The starting design is a 74-residue minibinder against a YbgC/FadM family acyl-CoA thioesterase from a Rhodobiaceae bacterium.

Target sequence: MSAAWPDLAGRIGEDGVHRLGVRVYYEDTDFSGVVYHASFLRFMERGRSDFMRWTGIDHNDLMDADGGLAFAVRKMTIDFIGSAGIDDVLSIETWMGDMRGASMLVKQRVLLDGRPIMIADVKVALVTRSGKPRRMPLWLRKIFAPHAPEGADVDGPE

Starting design: GRRRRRRAFTFDFFFEIALAFAAAAAKDKNASMEVELKDLPDGSEVVVVKINPDDDDVYVVEFDPDGSFRFSRR

Predicted starting complex, target first:
Amino acid sequence: MSAAWPDLAGRIGEDGVHRLGVRVYYEDTDFSGVVYHASFLRFMERGRSDFMRWTGIDHNDLMDADGGLAFAVRKMTIDFIGSAGIDDVLSIETWMGDMRGASMLVKQRVLLDGRPIMIADVKVALVTRSGKPRRMPLWLRKIFAPHAPEGADVDGPE
Amino acid sequence: GRRRRRRAFTFDFFFEIALAFAAAAAKDKNASMEVELKDLPDGSEVVVVKINPDDDDVYVVEFDPDGSFRFSRR
């Protein structure tokens, strides 16, 4: 066995897509061995969380800004294409779509053997502690800029 | 004693409920769903779930903040 521990973090590839590997365990499946649809949601959440960590967003910076900021999911569109089972290894893909004002689109796929089995569009918004939308501050937009498509709102007033 | 505060319904909880509805549709493998948090005119919020939103006859589930829900067609 290698002396180095495996790295559990996802990776952003040259195509700009963040990929997190997930192995399916019994707890993720029903008695027939099929992954619960809710398990896919948890896998996708891990993907979004690991992507944020990779971009360098510090939880303390969000908590200190403007009395406490957080990202909240406002909308999700999900296409269920295929299924997965025990011991499968999934790739959770995450990348950015458009970013406008207080919100951004996070695009995700779940792949099994290179084939997408779930596709999702996730609209997230930056919110205050009271839940009110807040335009992303410039420092945050600049962190997302390398990952955003051309034409995203990465410049402008704070 | 410790006060147990009833947790407000979160998007993750509504996604699990929406996935239970979509599980029957996912046997089709082309099922889709849309879940959206909407602000009502009175300042309250509702989570709206649409199953196969591109169909001509869309079934909609609305979840109120107290955890109750209702079905409709649109």
């Amino acid at each position: 066995m290698s002396a180095a521990w495996p790295d559990l973090a996802g990776r952003i590839g040259e195509d700009g897509v963040h990929r997190l590997g997930v192995r399916v365990y019994y707890e993720d499946t029903d008695f027939s061995g099929v992954v619960y649809h809710a398990s896919f949601l948890r896998f996708m959440e891990r993907g979004r969380s690991d992507f944020m960590r990779w971009t360098g967003i510090d939880h303390n910076d969000l908590m200190d800004a403007d009395g406490g900021l957080a990202f909240a999911v406002r909308k999700m569109t999900i296409d269920f294409i295929g299924s997965a089972g025990i011991d499968d290894v999934l790739s959770i893909e995450t990348w950015m779509g458009d970013m406008r004002g207080a919100s951004m689109l996070v695009k995700q796929r779940v792949l099994l053997d290179g084939r997408p089995i779930m596709i999702a569009d996730v609209k997230v918004a930056l919110v205050t502690r009271s839940g009110k939308p807040r335009r992303m501050p410039l420092w945050l937009r600049k962190i997302f800029a390398p990952h955003a498509p051309e034409g995203a709102d990465v410049d402008g007033p704070e | 004693g410790r006060r147990r505060r009833r947790r407000a319904f979160t998007f993750d909880f509504f996604f699990e409920i929406a996935l239970a509805f979509a599980a029957a549709a996912a046997k089709d493998k082309n099922a889709s769903m849309e879940v959206e948090l909407k602000d009502l005119p009175d300042g309250s919020e509702v989570v709206v779930v649409k199953i196969n939103p591109d169909d001509d006859d869309v079934y909609v589930v609305e979840f109120d903040p107290d955890g109750s829900f209702r079905f409709s067609r649109r």

None of these binders has been made or assayed, and all structures and outcomes are computed.

The binder's first strand and the loop before it pair with a target strand, forming backbone hydrogen bonds to Arg74, Met76, Ile78 and Phe80. Binder Glu34 and Asp39 add salt bridges to target Lys75 and Arg74, respectively. Alongside, the binder's first helix sets Phe11 against target Val73, Phe15 against target Leu41 and Met76, and Leu19 against target His37, Ala38, Leu41 and Phe80. Binder Glu16 forms a salt bridge with target Arg42, while binder Asp12 lies near the like charge of target Glu45.

## Mutant 1

The p.Glu34Gln/p.Glu36Lys mutant is strongly disfavored by the calculation relative to the start. Both glutamates originally lie against target Lys75. Neutralizing one and reversing the other plausibly turns attraction into repulsion, although no reliable pose is available to show it.

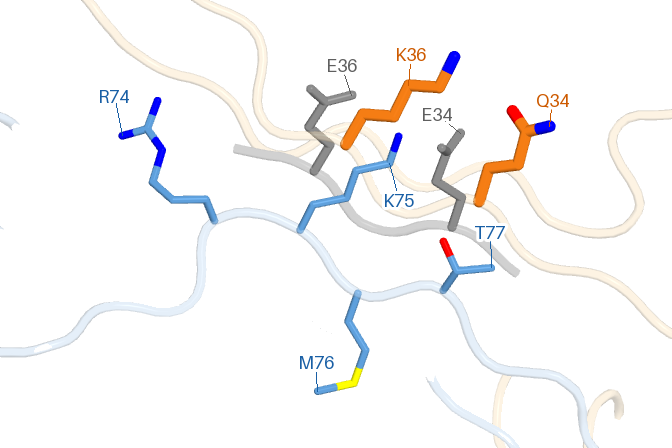
The p.Glu34Gln/p.Glu36Lys edits are overlaid on the earlier pose, with old side chains gray, new ones orange, and target Arg74 to Thr77 blue. Here and below, any dashes link polar atoms that lie close in one sampled model; the text goes by what most predictions agree on, which may be fewer bonds.

## Mutant 2

With p.Leu19Arg/p.Asp39Gln, the design is predicted to bind more weakly than the start. Its placement is uncertain, but arginine would bring a charge into the largely nonpolar patch around target Leu41 and Phe80, and glutamine cannot keep the salt bridge to target Arg74.

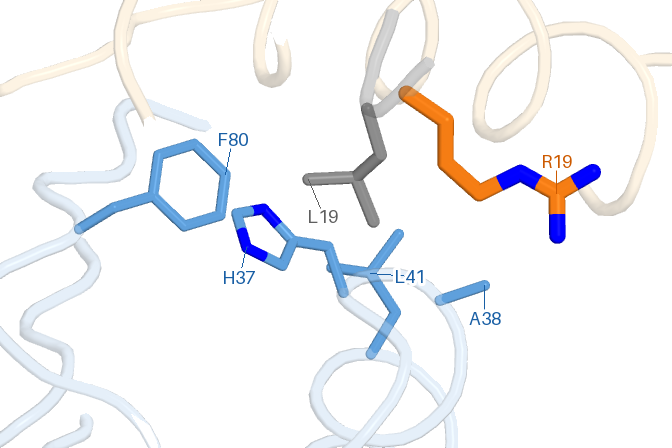
The p.Leu19Arg edit is laid onto the earlier pose beside target His37, Ala38, Leu41 and Phe80.

## Mutant 3

The combination p.Glu16Asp/p.Glu34His/p.Glu36Asp comes out behind the start in the prediction. No dependable pose emerges. The aspartates keep their charge but may be too short to engage target Arg42 and Lys75, and a mostly neutral histidine is a poor salt-bridge partner for that lysine.

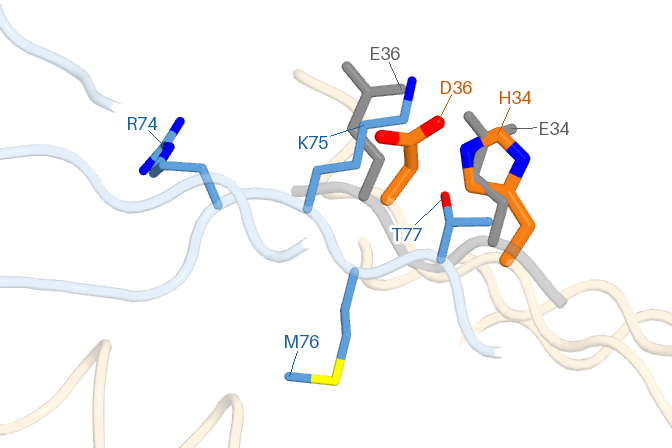
The p.Glu34His/p.Glu36Asp edits appear with target Arg74 to Thr77.

## Mutant 4

Predicted binding is essentially unchanged by p.Ala31Gly/p.Ser32Thr. Binder Gly31 keeps the backbone bond to target Phe80, and Thr32 hydrogen-bonds to target Asp79, which serine only rested against. The binder also shifts, losing its salt bridge to target Arg42, so gains and losses may cancel. The start remains the current lead.

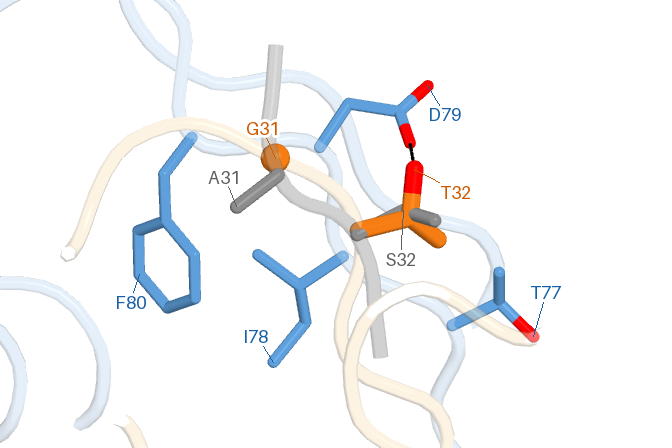
The p.Ala31Gly/p.Ser32Thr edits are shown with target Thr77 to Phe80.

## Mutant 5

The pair p.Phe11Tyr/p.Ala31Val is expected to enhance affinity and becomes the current lead. As the pose adjusts, the binder's ring at position 11 leaves target Val73 for Phe71 and Ala72 and gains a hydrogen bond to the Phe71 backbone. Binder Val31 retains the backbone bond to target Phe80. Tyrosine's added hydroxyl is a plausible source of the gain, but neither edit is tested alone.

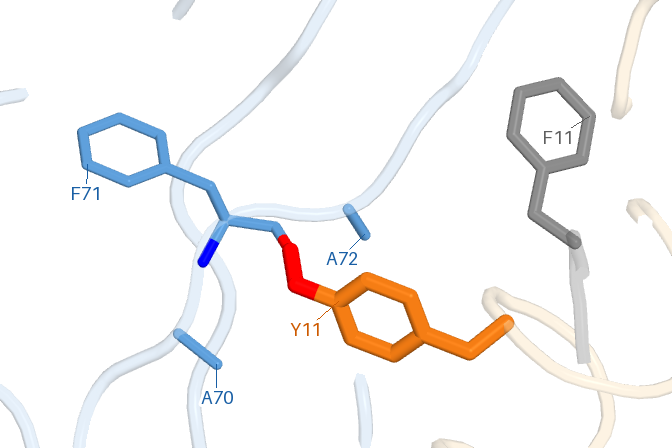
The p.Phe11Tyr edit is shown near target Ala70, Phe71 and Ala72, with the old binder laid onto the new pose.

## Mutant 6

By the model, p.Ala22Trp/p.Ala26Glu/p.Lys27Thr is less likely to bind than the current lead. Both alanines sit against target His37, and Ala22 also meets target Phe80. Their replacements hold no stable contact, and binder position 27 has none before or after. The binder moves and its Leu19 loses target Leu41, suggesting that the larger side chains fit poorly here.

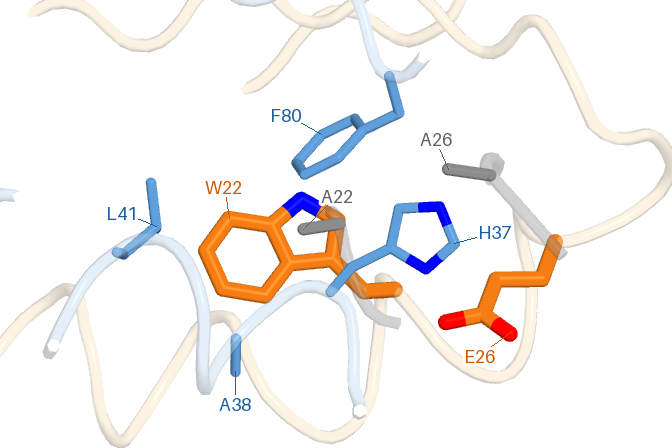
The p.Ala22Trp/p.Ala26Glu edits appear with target His37, Ala38, Leu41 and Phe80.

## Mutant 7

The p.Leu19Arg/p.Glu34Asp mutant falls far behind the current lead in the prediction, and its position on the target is unresolved. Arginine replaces a leucine that touches target Ala38, Leu41 and Arg42, so it would face both nonpolar surface and a like charge. The shorter binder Asp34 may also reach target Lys75 less well.

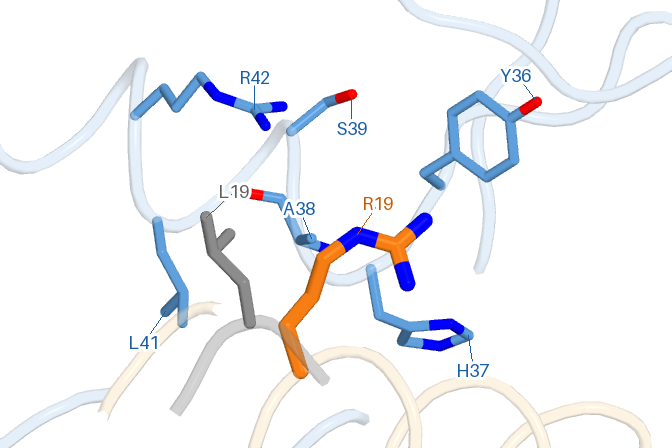
The p.Leu19Arg edit is overlaid on the earlier pose near target His37, Ala38, Leu41 and Arg42.

## Mutant 8

The calculation disfavors p.Glu34Arg/p.Leu37Ile. Without a trustworthy pose, a likely explanation is that binder Arg34 repels target Lys75, the glutamate's former partner. Isoleucine could also alter the packing of binder position 37 against target Arg74.

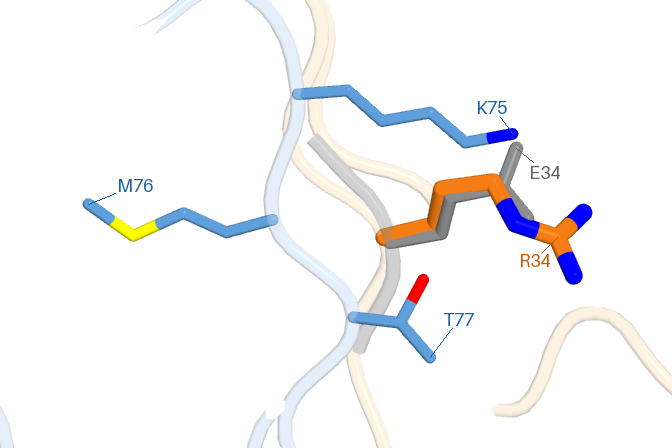
The p.Glu34Arg edit is shown with target Lys75, Met76 and Thr77.

## Mutant 9

With p.Gly1Ser/p.Lys29Pro, the design is predicted to bind more tightly, and both edits are carried forward. Binder Lys29 has no lasting target contact, whereas Pro29 makes a backbone hydrogen bond with target Ile81 and rests on Gly82. Proline may stiffen the loop in a shape that extends the strand pairing. Binder position 1 makes no stable contact in either form.

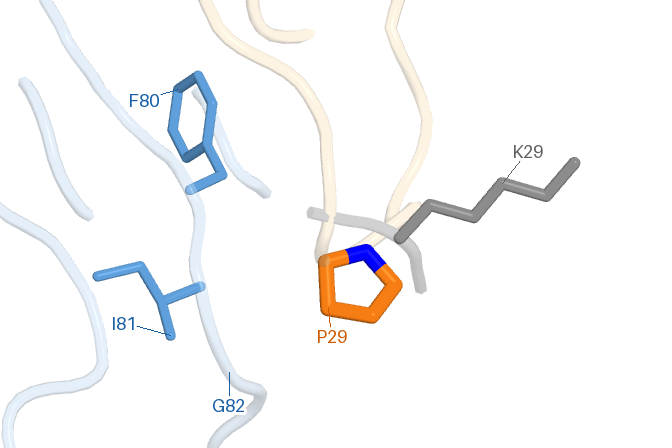
The p.Lys29Pro edit appears beside target Phe80, Ile81 and Gly82.

## Mutant 10

The set p.Ala23Met/p.Met33Leu/p.Val35Leu comes out ahead in the prediction and becomes the current lead. Binder Met23 reaches target His37, where alanine only grazed target Ala38. Binder Leu33 gains contact with target Phe80, and both new leucines preserve the strand pairing. In the shifted pose, binder Phe15 replaces its neighbor Phe14 against target Val73 to Lys75. Better nonpolar packing probably contributes, though the credit cannot be divided among the edits.

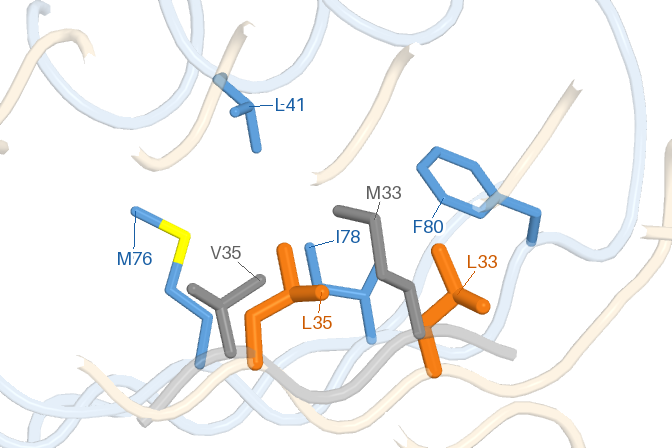
The p.Met33Leu/p.Val35Leu edits are shown with target Leu41, Met76, Ile78 and Phe80.

## Mutant 11

The edits p.Phe15Gln/p.Pro29Gln are expected to reduce affinity. Binder Phe15 lies along target Val73 to Met76, while the polar Gln15 only skims the surface. Binder Gln29 touches target Ile81 and Gly82 but lacks the backbone bond that proline makes to target His37 in the current lead. Binder Leu19 and Met23 also lose that histidine, suggesting a less well seated helix.

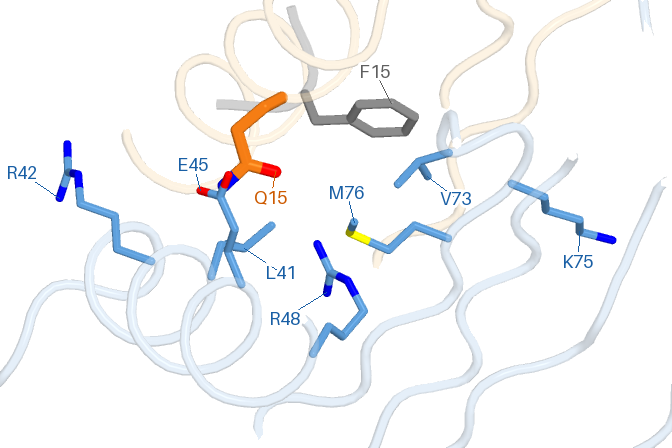
The p.Phe15Gln edit appears among target Leu41, Arg42, Glu45, Arg48, Val73, Lys75 and Met76.

## Mutant 12

The model rates p.Glu34Gln/p.Leu35Pro far less likely to bind and cannot place it reliably. Glutamine gives up the salt bridge to target Lys75. Proline lacks a backbone amide hydrogen and tends to distort strands, so it probably disrupts the pairing with target Met76.

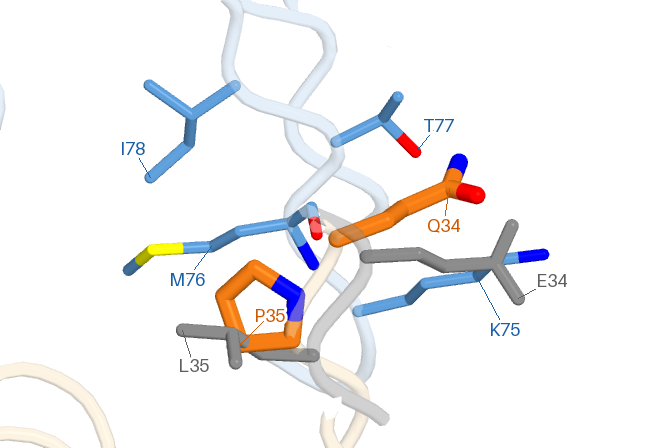
The p.Glu34Gln/p.Leu35Pro edits are laid onto the earlier pose beside target Lys75 to Ile78.

## Mutant 13

Weaker binding is predicted for p.Phe15Tyr/p.Leu19Ala. The binder's ring at position 15 moves from the target strand to target Leu41 and Arg42. Of leucine's former partners, binder Ala19 keeps only target Ala38, and the binder loop loses hydrogen bonds to target His37 and Ile81. The hydroxyl may be hard to accommodate, alanine may leave a gap, or both.

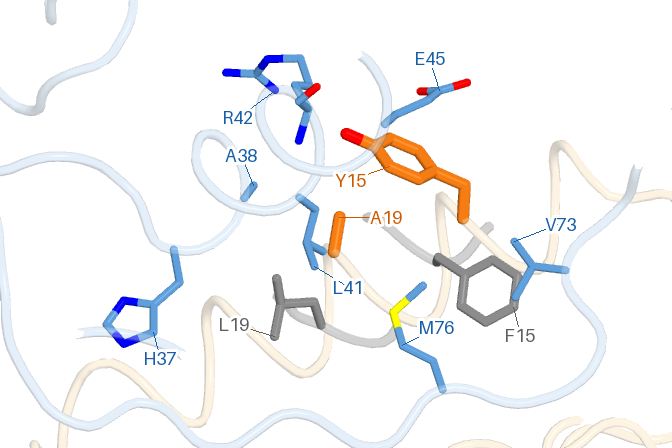
The p.Phe15Tyr/p.Leu19Ala edits are shown with target His37, Ala38, Leu41, Arg42, Val73 and Met76.

## Mutant 14

The p.Arg4Tyr/p.Glu34Arg mutant is heavily disfavored by the calculation. In an altered pose, binder Arg34 loses the packing and salt bridge with target Lys75 and only brushes Met76 and Thr77. Binder position 4 goes from no stable contact to a glancing one with target Arg129. The charge reversal beside the target lysine seems the likelier cause.

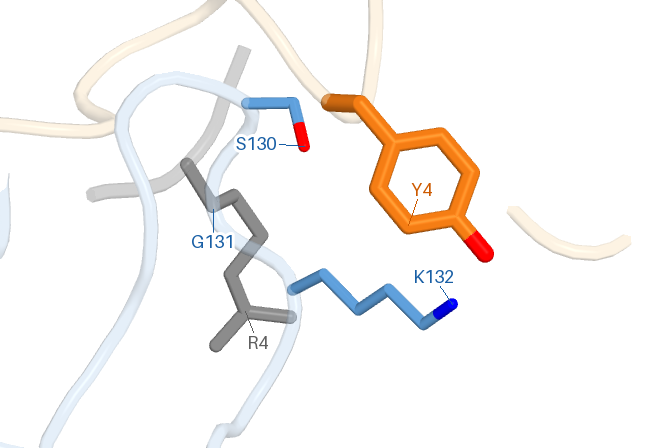
The p.Arg4Tyr edit appears near target Ser130, Gly131 and Lys132, with the old binder laid onto the new pose.

## Mutant 15

The calculation favors p.Leu19Val/p.Asn30Tyr, which becomes the current lead. Binder Val19 keeps target His37, Ala38 and Leu41 but no longer reaches Phe80. Binder Tyr30 trades a hydrogen bond to the target Ile81 backbone for packing across Phe80, Ile81 and Gly82, perhaps making up for the smaller valine. A new salt bridge between binder Asp12 and target Arg48 may also help.

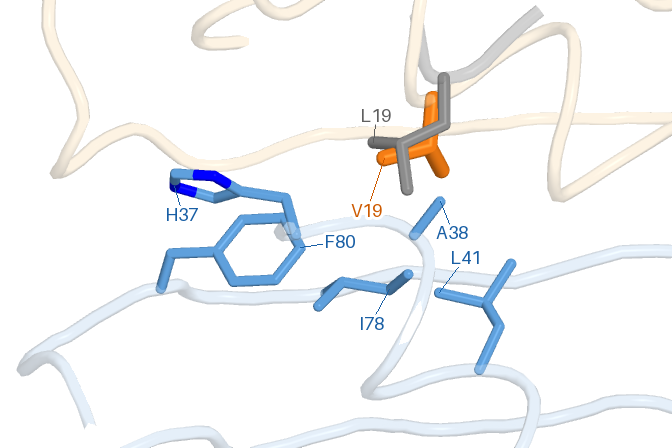
The p.Leu19Val edit is shown with target His37, Ala38, Leu41, Ile78 and Phe80.

## Mutant 16

The p.Phe9Thr/p.Glu36Thr mutant comes out about level in the prediction and is not carried forward. Binder Phe9 lies against target Met52 and His59, and binder Glu36 against target Lys75, whereas both threonines make only marginal contact. Those original contacts therefore appear dispensable, although a new backbone hydrogen bond from binder Thr10 to target Arg48 may compensate.

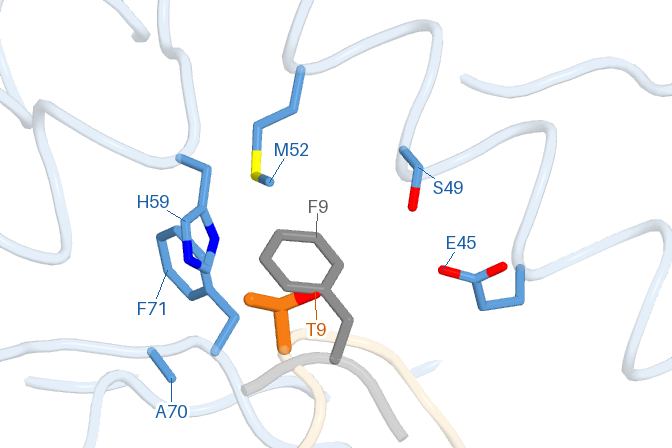
The p.Phe9Thr edit appears with target Met52, His59, Ala70 and Phe71.

## Mutant 17

The pair p.Leu35Tyr/p.Leu37Val is expected to reduce affinity sharply. Both positions keep their backbone bonds, and binder Val37 still rests on target Arg74. Binder Tyr35, however, meets target Val73, Lys75 and Met76 instead of Ile78, and the binder shifts, losing the salt bridge to target Arg48 while gaining one to Arg74. The ring may crowd binder Phe15, which loses target Val73, but the contacts do not fully explain so large a drop.

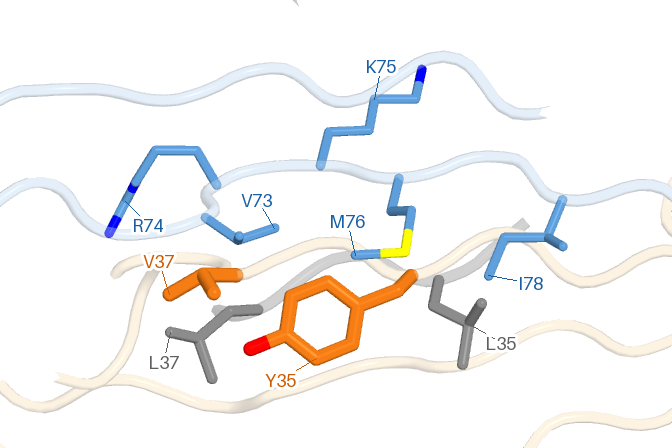
The p.Leu35Tyr/p.Leu37Val edits are shown with target Val73 to Met76 and Ile78.

## The resulting design

Mutant 15 is the best design overall and is predicted to bind far more tightly than the start, with a confidently modelled interface. It carries p.Gly1Ser/p.Phe11Tyr/p.Leu19Val/p.Ala23Met/p.Lys29Pro/p.Asn30Tyr/p.Ala31Val/p.Met33Leu/p.Val35Leu.

Final sequence: SRRRRRRAFTYDFFFEIAVAFAMAAAKDPYVSLELELKDLPDGSEVVVVKINPDDDDVYVVEFDPDGSFRFSRR

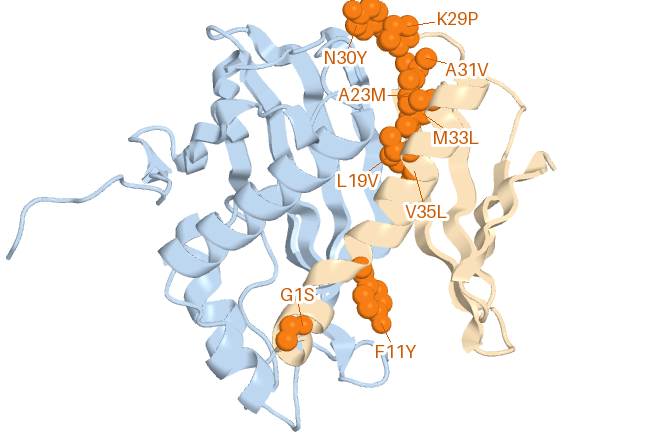
The whole final complex shows the target in pale blue and the binder in pale orange, with side chains that differ from the start as orange spheres.

The predictions favor an unbroken binder strand paired along target Arg74 to Phe80, with leucines at binder positions 33, 35 and 37. They also favor acidic binder residues at 12, 16, 34 and 39, facing target Arg48, Arg42, Lys75 and Arg74, respectively. Every mutant that replaces binder Glu34 falls behind, even with aspartate, although edits always come in groups and each single-position preference is an inference.

On the binder helix, the favored arrangement has Tyr11 near target Ala72, Phe15 against the target strand, valine or leucine at 19, and Met23 by target His37 and Phe80. In the binder loop, Pro29 and Tyr30 extend the interface toward target Gly82. The predictions argue against positive charge facing target Lys75 and, on the binder, against arginine or alanine at 19, glutamine or tyrosine at 15, bulky or charged replacements for the alanines at 22 and 26, and proline or tyrosine at 35.